Researcher: The target is a death-on-curing family toxin from a type II toxin-antitoxin system of Methanoregula sp.: MSDLSVERVVVIHNDIIEEYGGERGVRDLATIENLIYYRLDCKGTIFYKASIVLHSICTEHPFIDGNKRTAFVVADNLLKDGGYCIQTSNDEVVKFMLEVAQYTHTIASVEKWIKENAFLQTA

The starting binder is a nanobody, numbered sequentially along its chain: EVQLVESGGGLVQAGGSLGLSCSASGLISIGYVLGWYRQAPGKQREFVARISDEGYIKYADTVKGRFTISRDNAKNTVYLQMNSLKPEDTAVYYCSSLDFLFNRYWGQGTLVTVSS

Predicted structure:
């Protein structure tokens, strides 16, 4: 059961800007609310839900800055809530997130990438 | 394997200048924040400066206007130019990196001594 909330997403964004730089702030709160309250209220695996989160934040830019990093971290947090974590190289994650930001991925292709790189966190 | 190697530390008189550099290996792509921290004897390690791969820079208030951070992405190197040095700047200076996945790496440190 996910505990992802609008507040948690905004806190993640704030932490990212604090560490990585850029301008703090929500540009489009309605996008975040629609994601949390409606789009994630669906049937599907945690991988499918993580793909929606990653793709939505990365391509719809609800934040002023830090949308790529925020998208990835929120998706990873959702996977961790489900007992999974992304395990791949930093270079692979950067390459993938740049591709998503350039609109070269669909939700389906993001889900495929997540399934290929997410692993069970505990025995 | 990420490794950070600092150089340029030494003894300098108050009011003087010193340039530090940090060579990173194992960081083979963009997406890293590079920075400098310092630790004086008996004190906690404190933030000095950072620079993101997109060029966002932050300084600690105690060094603002005196220190300049820069990076050369082709050489995977970060620099700290320290001007108007004060005795309270005496510390071991550590290079640091933060990758896209929130992993933080540290160098071994280089000693800077500022004499009065």
């Amino acid at each position: 059961m996910s505990d992802l909330s609008v507040e948690r997403v905004v806190v993640i964004h704030n932490d990212i800007i604090e560490e990585y730089g850029g301008e703090r702030g929500v540009r489009d709160l309605a996008t975040i609310e629609n994601l949390i309250y409606y789009r994630l209220d669906c049937k599907g695996t945690i991988f499918y839900k993580a793909s929606i989160v990653l793709h939505s934040i990365c391509t719809e830019h609800p934040f002023i800055d830090g949308n790529k990093r925020t998208a990835f971290v929120v998706a990873d947090n959702l996977l961790k809530d489900g007992g999974y974590c992304i395990q791949t190289s930093n270079d692979e994650v950067v390459k993938f997130m740049l591709e998503v930001a350039q609109y070269t991925h669909t939700i389906a292709s993001v889900e495929k990438w997540i399934k290929e790189n997410a692993f069970l966190q505990t025995a | 394997e990420v490794q950070l190697v600092e150089s340029g530390g030494g003894l300098v008189q108050a009011g003087g200048s010193l340039g530090l550099s940090c060579s990173a290996s194992g960081l083979i792509s963009i997406g890293y924040v590079l920075g400098w921290y310092r630790q004086a004897p008996g004190k906690q390690r404190e933030f000095v400066a950072r620079i993101s791969d997109e060029g966002y820079i932050k300084y600690a208030d105690t060094v603002k206007g005196r220190f300049t951070i820069s990076r050369d992405n082709a050489k995977n190197t970060v620099y700290l130019q320290m001007n108007s040095l004060k005795p309270e700047d005496t510390a071991v200076y550590y290079c640091s990196s933060l990758d896209f996945l929130f992993n933080r790496y540290w160098g071994q440190g280089t000693l800077v001594t500022v004499s009065s």

How does it sit?

Modeller: Every structure and binding effect here is a prediction, not an experimental finding. In the binder's CDR3, Phe100 lies against target Arg69, Phe72, Val93, Val94 and Met97, a mostly nonpolar helical surface. Binder Val33, Leu98 and Phe102 gather around target Tyr20. Salt bridges join binder Asp53 to target Arg69 and binder Arg104 to target Glu19. This design is our first baseline.

Researcher: What do the binder mutations Ile28Lys and Leu98Ile do?

Modeller: The variant comes out far behind in the prediction, with no reliable pose. Ile28 has no steady contact, while Leu98 rests on target Glu19 and Tyr20. Branching nearer the backbone may fit poorly there, but neither mutation is isolated.

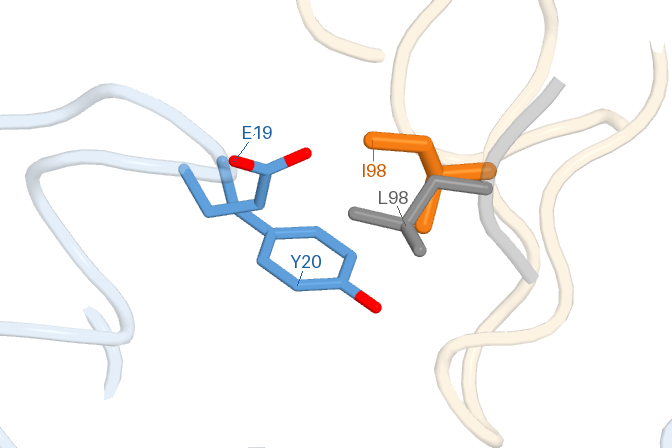
Leu98Ile beside target Glu19 and Tyr20, with the old side chain gray, the new orange and target residues blue. Throughout, dashed lines are the polar contacts of just the one model drawn; the description keeps to bonds found in a majority of the models.

Researcher: And Asp53Ser with Tyr56Gln?

Modeller: That pair is computed to be unfavorable. Gln56 replaces ring contacts on target Gly21 and Gly22 with a hydrogen bond to the Gly22 backbone. Ser53 loses the salt bridge to target Arg69, a plausible cost.

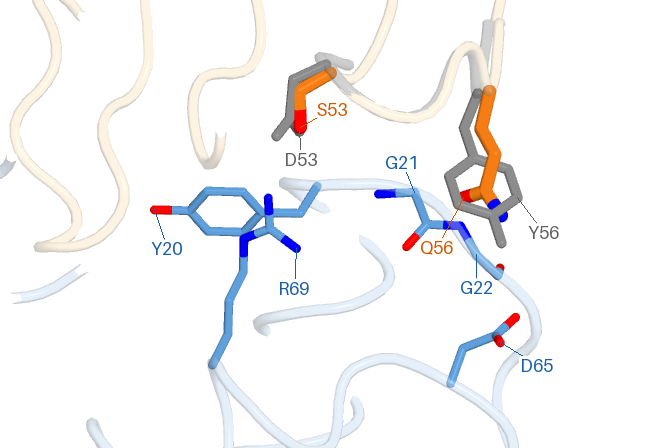
Tyr56Gln and Asp53Ser near target Gly21, Gly22 and Arg69.

Researcher: What about Arg50Val and Asp53Gln?

Modeller: They come out far behind in the prediction, and the binder's placement becomes uncertain. Both mutations remove charged interface residues: Arg50 hydrogen-bonds to the backbone of target Glu18, and Asp53 pairs with target Arg69.

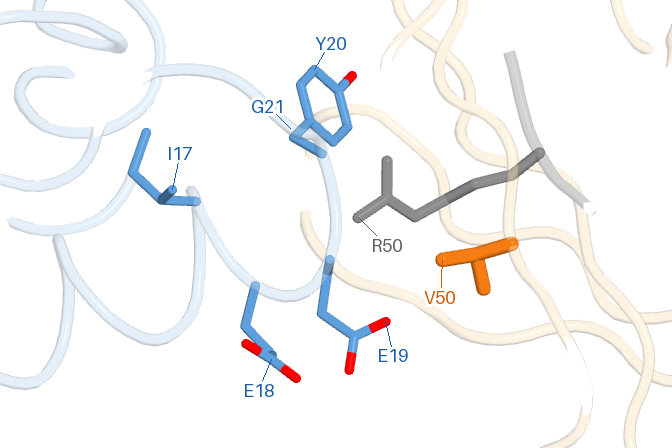
Arg50Val near target Glu18, Glu19 and Tyr20.

Researcher: Val33Pro with Tyr56Glu?

Modeller: This variant is computed to be unfavorable. Pro33 keeps target Tyr20 and reaches Arg69. Glu56 leaves the target's glycines for Asp65, which binder Glu54 also approaches, so the acids may repel. Binder Arg104 loses its salt bridge too.

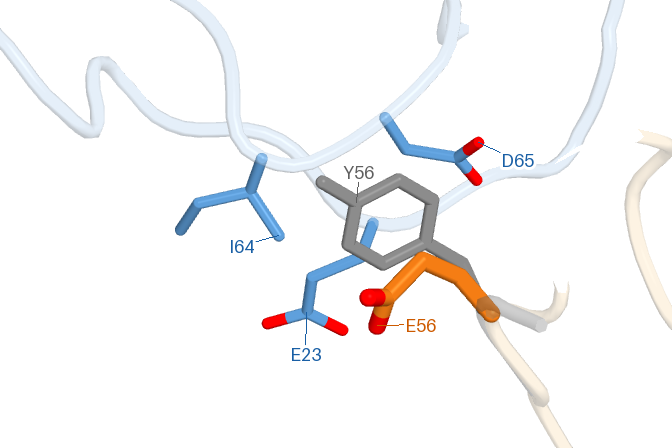
Tyr56Glu near target Glu23, Ile64 and Asp65, with the old binder laid onto the new pose.

Researcher: How do Tyr56Phe and Arg104Thr fare?

Modeller: They are computed to be strongly unfavorable, leaving no dependable pose. Phe56 keeps the ring but drops the hydroxyl, and Thr104 cannot form a salt bridge with target Glu19. Either loss could matter.

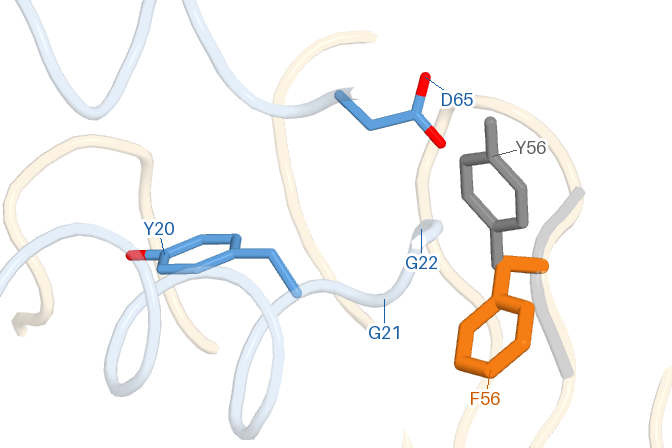
Tyr56Phe laid onto the earlier pose, near target Gly21 and Gly22.

Researcher: Lys58Tyr and Leu101Ile?

Modeller: The pair comes out ahead in the prediction and becomes the baseline. Lys58 only grazes target Glu18, whereas Tyr58 lies against Gly22 and Glu23. Ile101 gives up target Phe72 and Val93 but hydrogen-bonds to Asn90 through its backbone. The pose shifts, bringing binder Arg50 into a salt bridge with target Asp65. A flat ring may suit the target's glycine-rich loop, though the credit cannot be divided.

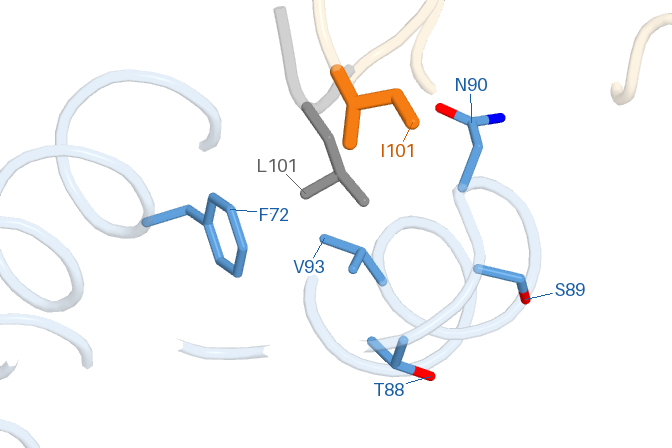
Leu101Ile near target Phe72, Asn90 and Val93.

Researcher: What happens with Ile30Asp and Arg50Val?

Modeller: They are computed to be favorable, and both carry forward. Asp30 only brushes target Leu98, which Ile30 rests against. Val50 surrenders arginine's bonds to target Gly21 and Asp65, while binder Tyr58 gains a hydrogen bond to Asp65. The smaller residue perhaps makes room for that tyrosine. Arg50Val also appears in an earlier losing pair, so its partner mutation or the surrounding pose seems to matter.

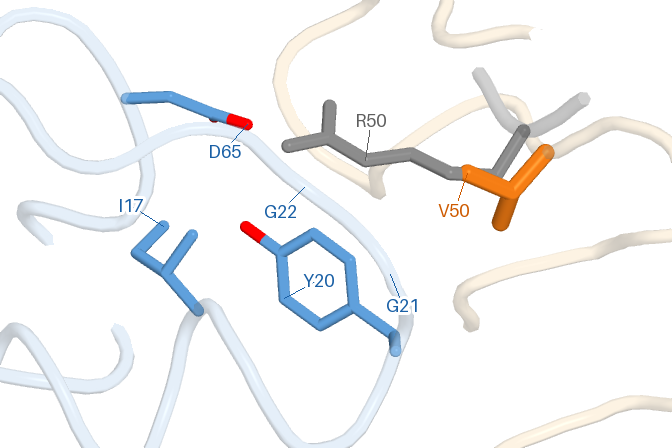
Arg50Val near target Tyr20, Gly21 and Asp65.

Researcher: Ser52Asp with Phe100Trp?

Modeller: In the prediction it comes out far behind, without a settled pose. Ser52 hydrogen-bonds to target Asp65, so aspartate would put acid against acid. Tryptophan may also be too large for the site Phe100 fills.

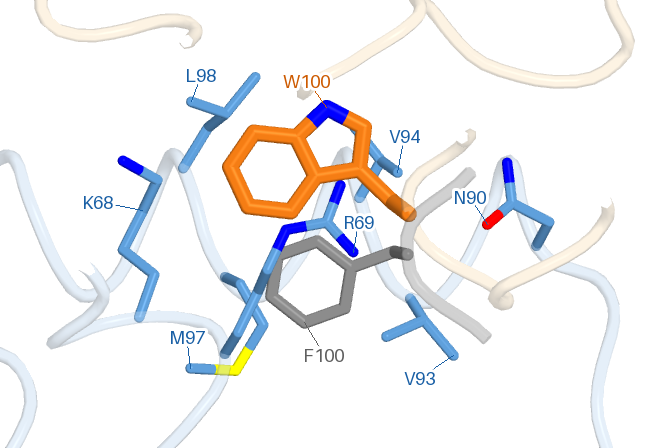
Phe100Trp laid onto the earlier pose, near target Arg69, Val93, Val94 and Met97.

Researcher: And Ile101Pro with Phe102Leu?

Modeller: These are computed to be strongly unfavorable. Pro101 makes a backbone hydrogen bond to target Arg69 but loses the one to Asn90, plausibly because proline has no amide hydrogen. Leu102 keeps target Ile16 and trades Val73 for Glu19. Binder Glu54 also loses a salt bridge to target Lys68.

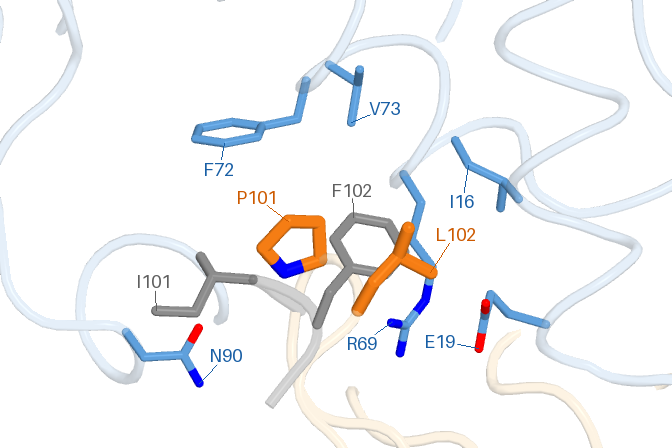
Ile101Pro and Phe102Leu near target Ile16, Glu19, Arg69 and Asn90.

Researcher: Phe100Gln and Ile101Thr?

Modeller: The variant comes out far behind in the prediction and cannot be placed reliably. Both side chains become polar, and glutamine is probably a poor substitute for a ring against target Phe72, Val93, Val94 and Met97.

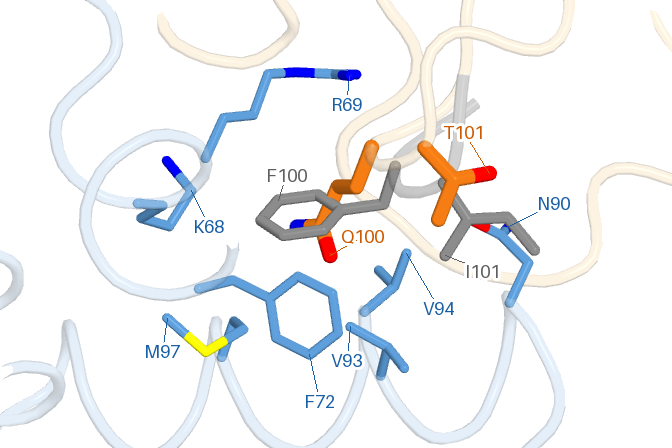
Phe100Gln and Ile101Thr laid onto the earlier pose, near target Phe72, Asn90 and Met97.

Researcher: What if Ile101Thr comes with Val33Ala?

Modeller: That is computed to be strongly unfavorable too. Yet Ala33 still touches target Tyr20, and Thr101 keeps the bond to target Asn90 while adding Phe72 and Val93. The contacts do not explain the drop.

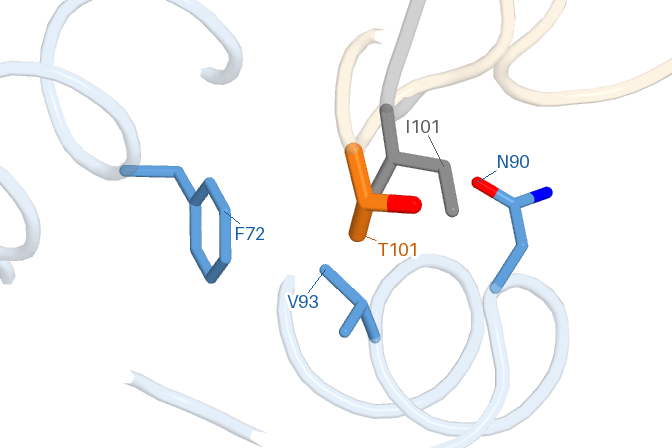
Ile101Thr near target Phe72, Asn90 and Val93.

Researcher: Glu54Gln with Leu98Arg?

Modeller: They come out far behind in the prediction, with the pose unresolved. Although close to target Asp65, Glu54 hydrogen-bonds to the target backbone from Gly66 to Lys68 and pairs with Lys68's charge, a pairing glutamine cannot supply. Arginine at 98 could also crowd target Tyr20 or repel Arg69.

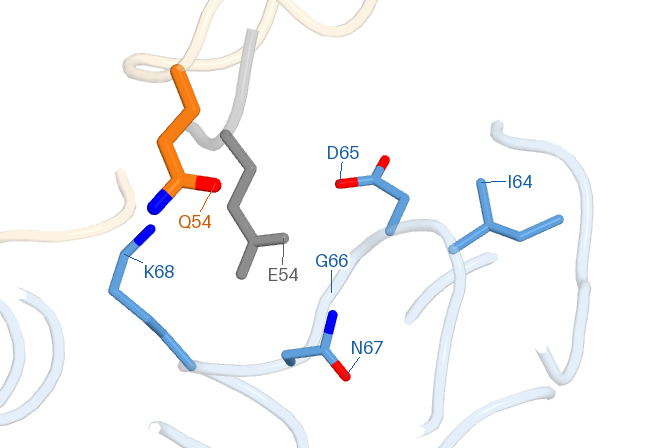
Glu54Gln laid onto the earlier pose, near target Asp65, Gly66, Asn67 and Lys68.

Researcher: How about Asp30Met and Tyr58Glu?

Modeller: The combination is computed to be strongly unfavorable, and no clear pose emerges. Asp30 makes little contact, so suspicion falls on Glu58, which removes the ring and would put an acid near target Glu23 and Asp65.

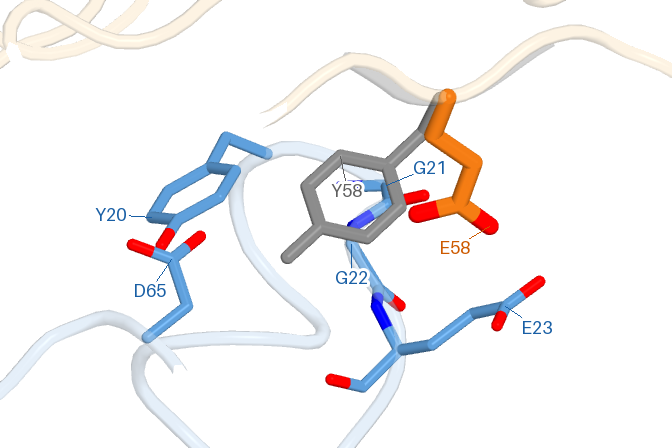
Tyr58Glu laid onto the earlier pose, near target Gly22, Glu23 and Asp65.

Researcher: Tyr32Asp with Phe102Arg?

Modeller: This variant comes out ahead in the prediction and is the new baseline. Binder position 32 only skims target Arg69 and Asn90, before and after. Arg102 exchanges nonpolar contacts with target Ile16 and Val73 for a salt bridge to Glu19. That is the likelier source of the gain, though Asp32 may contribute.

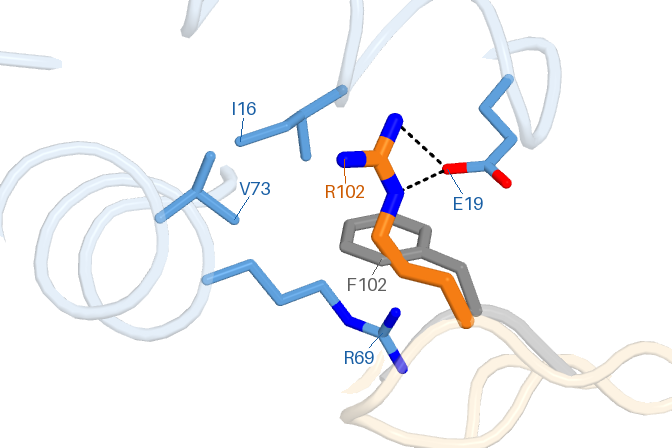
Phe102Arg near target Ile16, Glu19 and Val73.

Researcher: Ile28Asn and Val33Ala?

Modeller: Together they are computed to be strongly unfavorable. Asn28 gains a hydrogen bond to target Asp91 and touches Val94, and Ala33 stays on target Tyr20. But the pose shifts, and binder Ser52 loses target Tyr20 and Asp65. Both variants containing Val33Ala fare badly, hinting that valine's bulk matters.

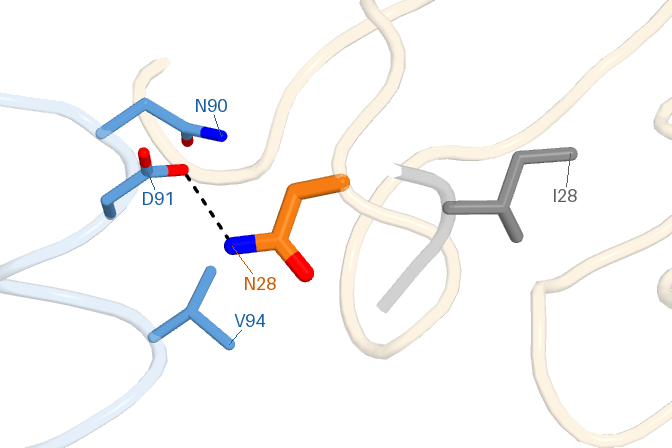
Ile28Asn near target Asn90, Asp91 and Val94.

Researcher: What do Asp53Glu and Asp99Asn do?

Modeller: They come out behind in the prediction. Asn99 keeps the same contacts. Glu53 retains the salt bridge to target Arg69 but loses the one to Lys68, while bonding to both backbones. Binder Glu54 loses hydrogen bonds to target Gly66 and Lys68, so the longer side chain may disturb its neighbor.

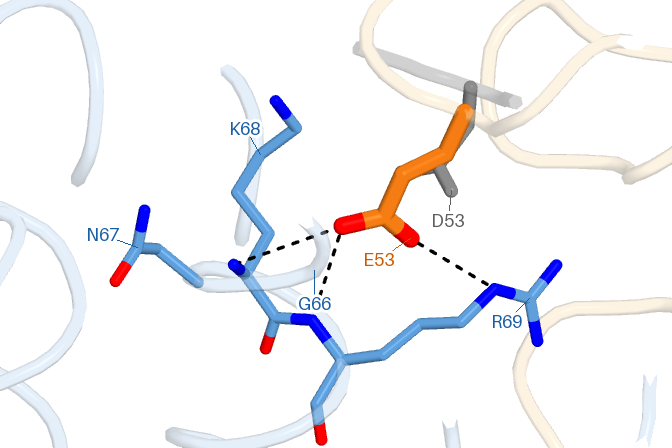
Asp53Glu near target Gly66, Lys68 and Arg69.

Researcher: Tyr58Phe with Leu98Tyr?

Modeller: That pair is computed to be strongly unfavorable, with no trustworthy pose. Phe58 lacks the hydroxyl for bonding to target Asp65, and Tyr98 may be too bulky against target Glu19 and Tyr20.

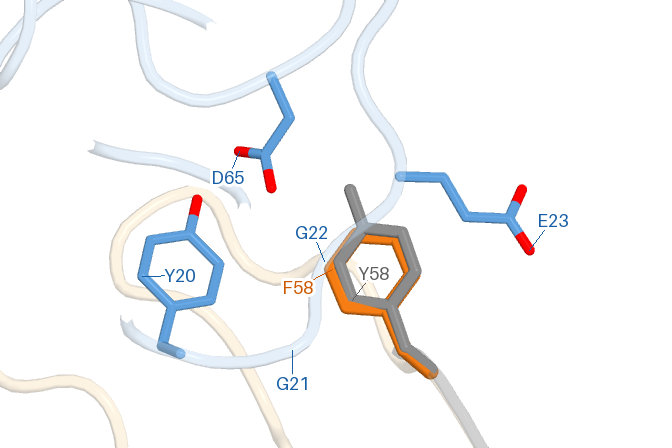
Tyr58Phe laid onto the earlier pose, near target Gly22, Glu23 and Asp65.

Researcher: And Tyr58Ala with Ile101Pro?

Modeller: It comes out far behind in the prediction, its placement uncertain. Alanine removes the ring lying on target Gly22 and Glu23, and proline probably breaks the backbone bond to target Asn90 again.

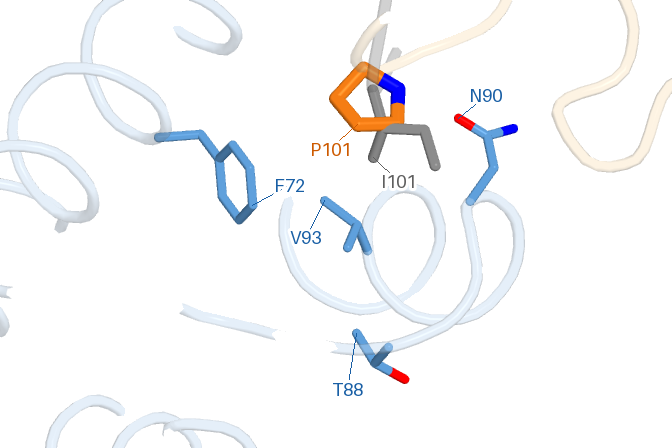
Ile101Pro laid onto the earlier pose, near target Phe72, Asn90 and Val93.

Researcher: Which design is best overall?

Modeller: The one carrying Ile30Asp, Tyr32Asp, Arg50Val, Lys58Tyr, Leu101Ile and Phe102Arg. It comes out far ahead of the start in the prediction, with a confidently modelled interface: EVQLVESGGGLVQAGGSLGLSCSASGLISDGDVLGWYRQAPGKQREFVAVISDEGYIYYADTVKGRFTISRDNAKNTVYLQMNSLKPEDTAVYYCSSLDFIRNRYWGQGTLVTVSS

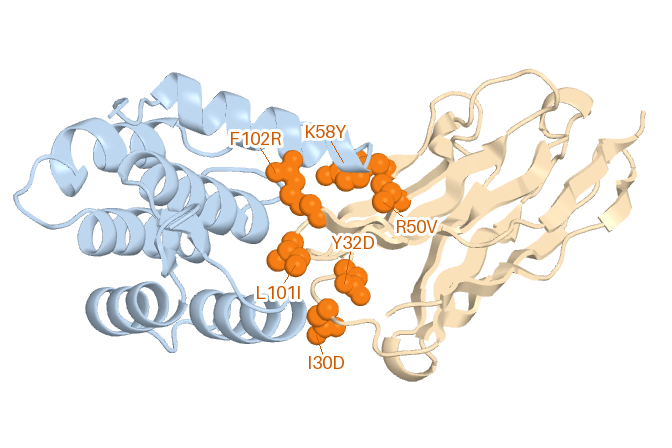
The final complex, with the target pale blue, the binder pale orange and side chains that differ from the start as orange spheres.

Researcher: So what does this target want from a binder?

Modeller: The mutations come in pairs, so single-position preferences are inferences. In CDR3, the predictions favor phenylalanine at binder position 100 against the nonpolar helical surface, isoleucine at 101 with its backbone bonded to target Asn90, and arginines at 102 and 104 near target Glu19. Target Tyr20 appears to suit medium-sized aliphatic neighbors: binder Val33, Val50 and Leu98.

In CDR2, they favor binder Asp53 and Glu54 facing the basic patch of target Lys68 and Arg69, and the hydroxyls of binder Ser52 and Tyr58 facing target Asp65, with Tyr58's ring along the glycine-rich loop.

They disfavor acids at binder positions 52, 56 and 58, neutral replacements at 53 and 54, alanine at 33, proline or threonine at 101, and reshaping 98 or 100.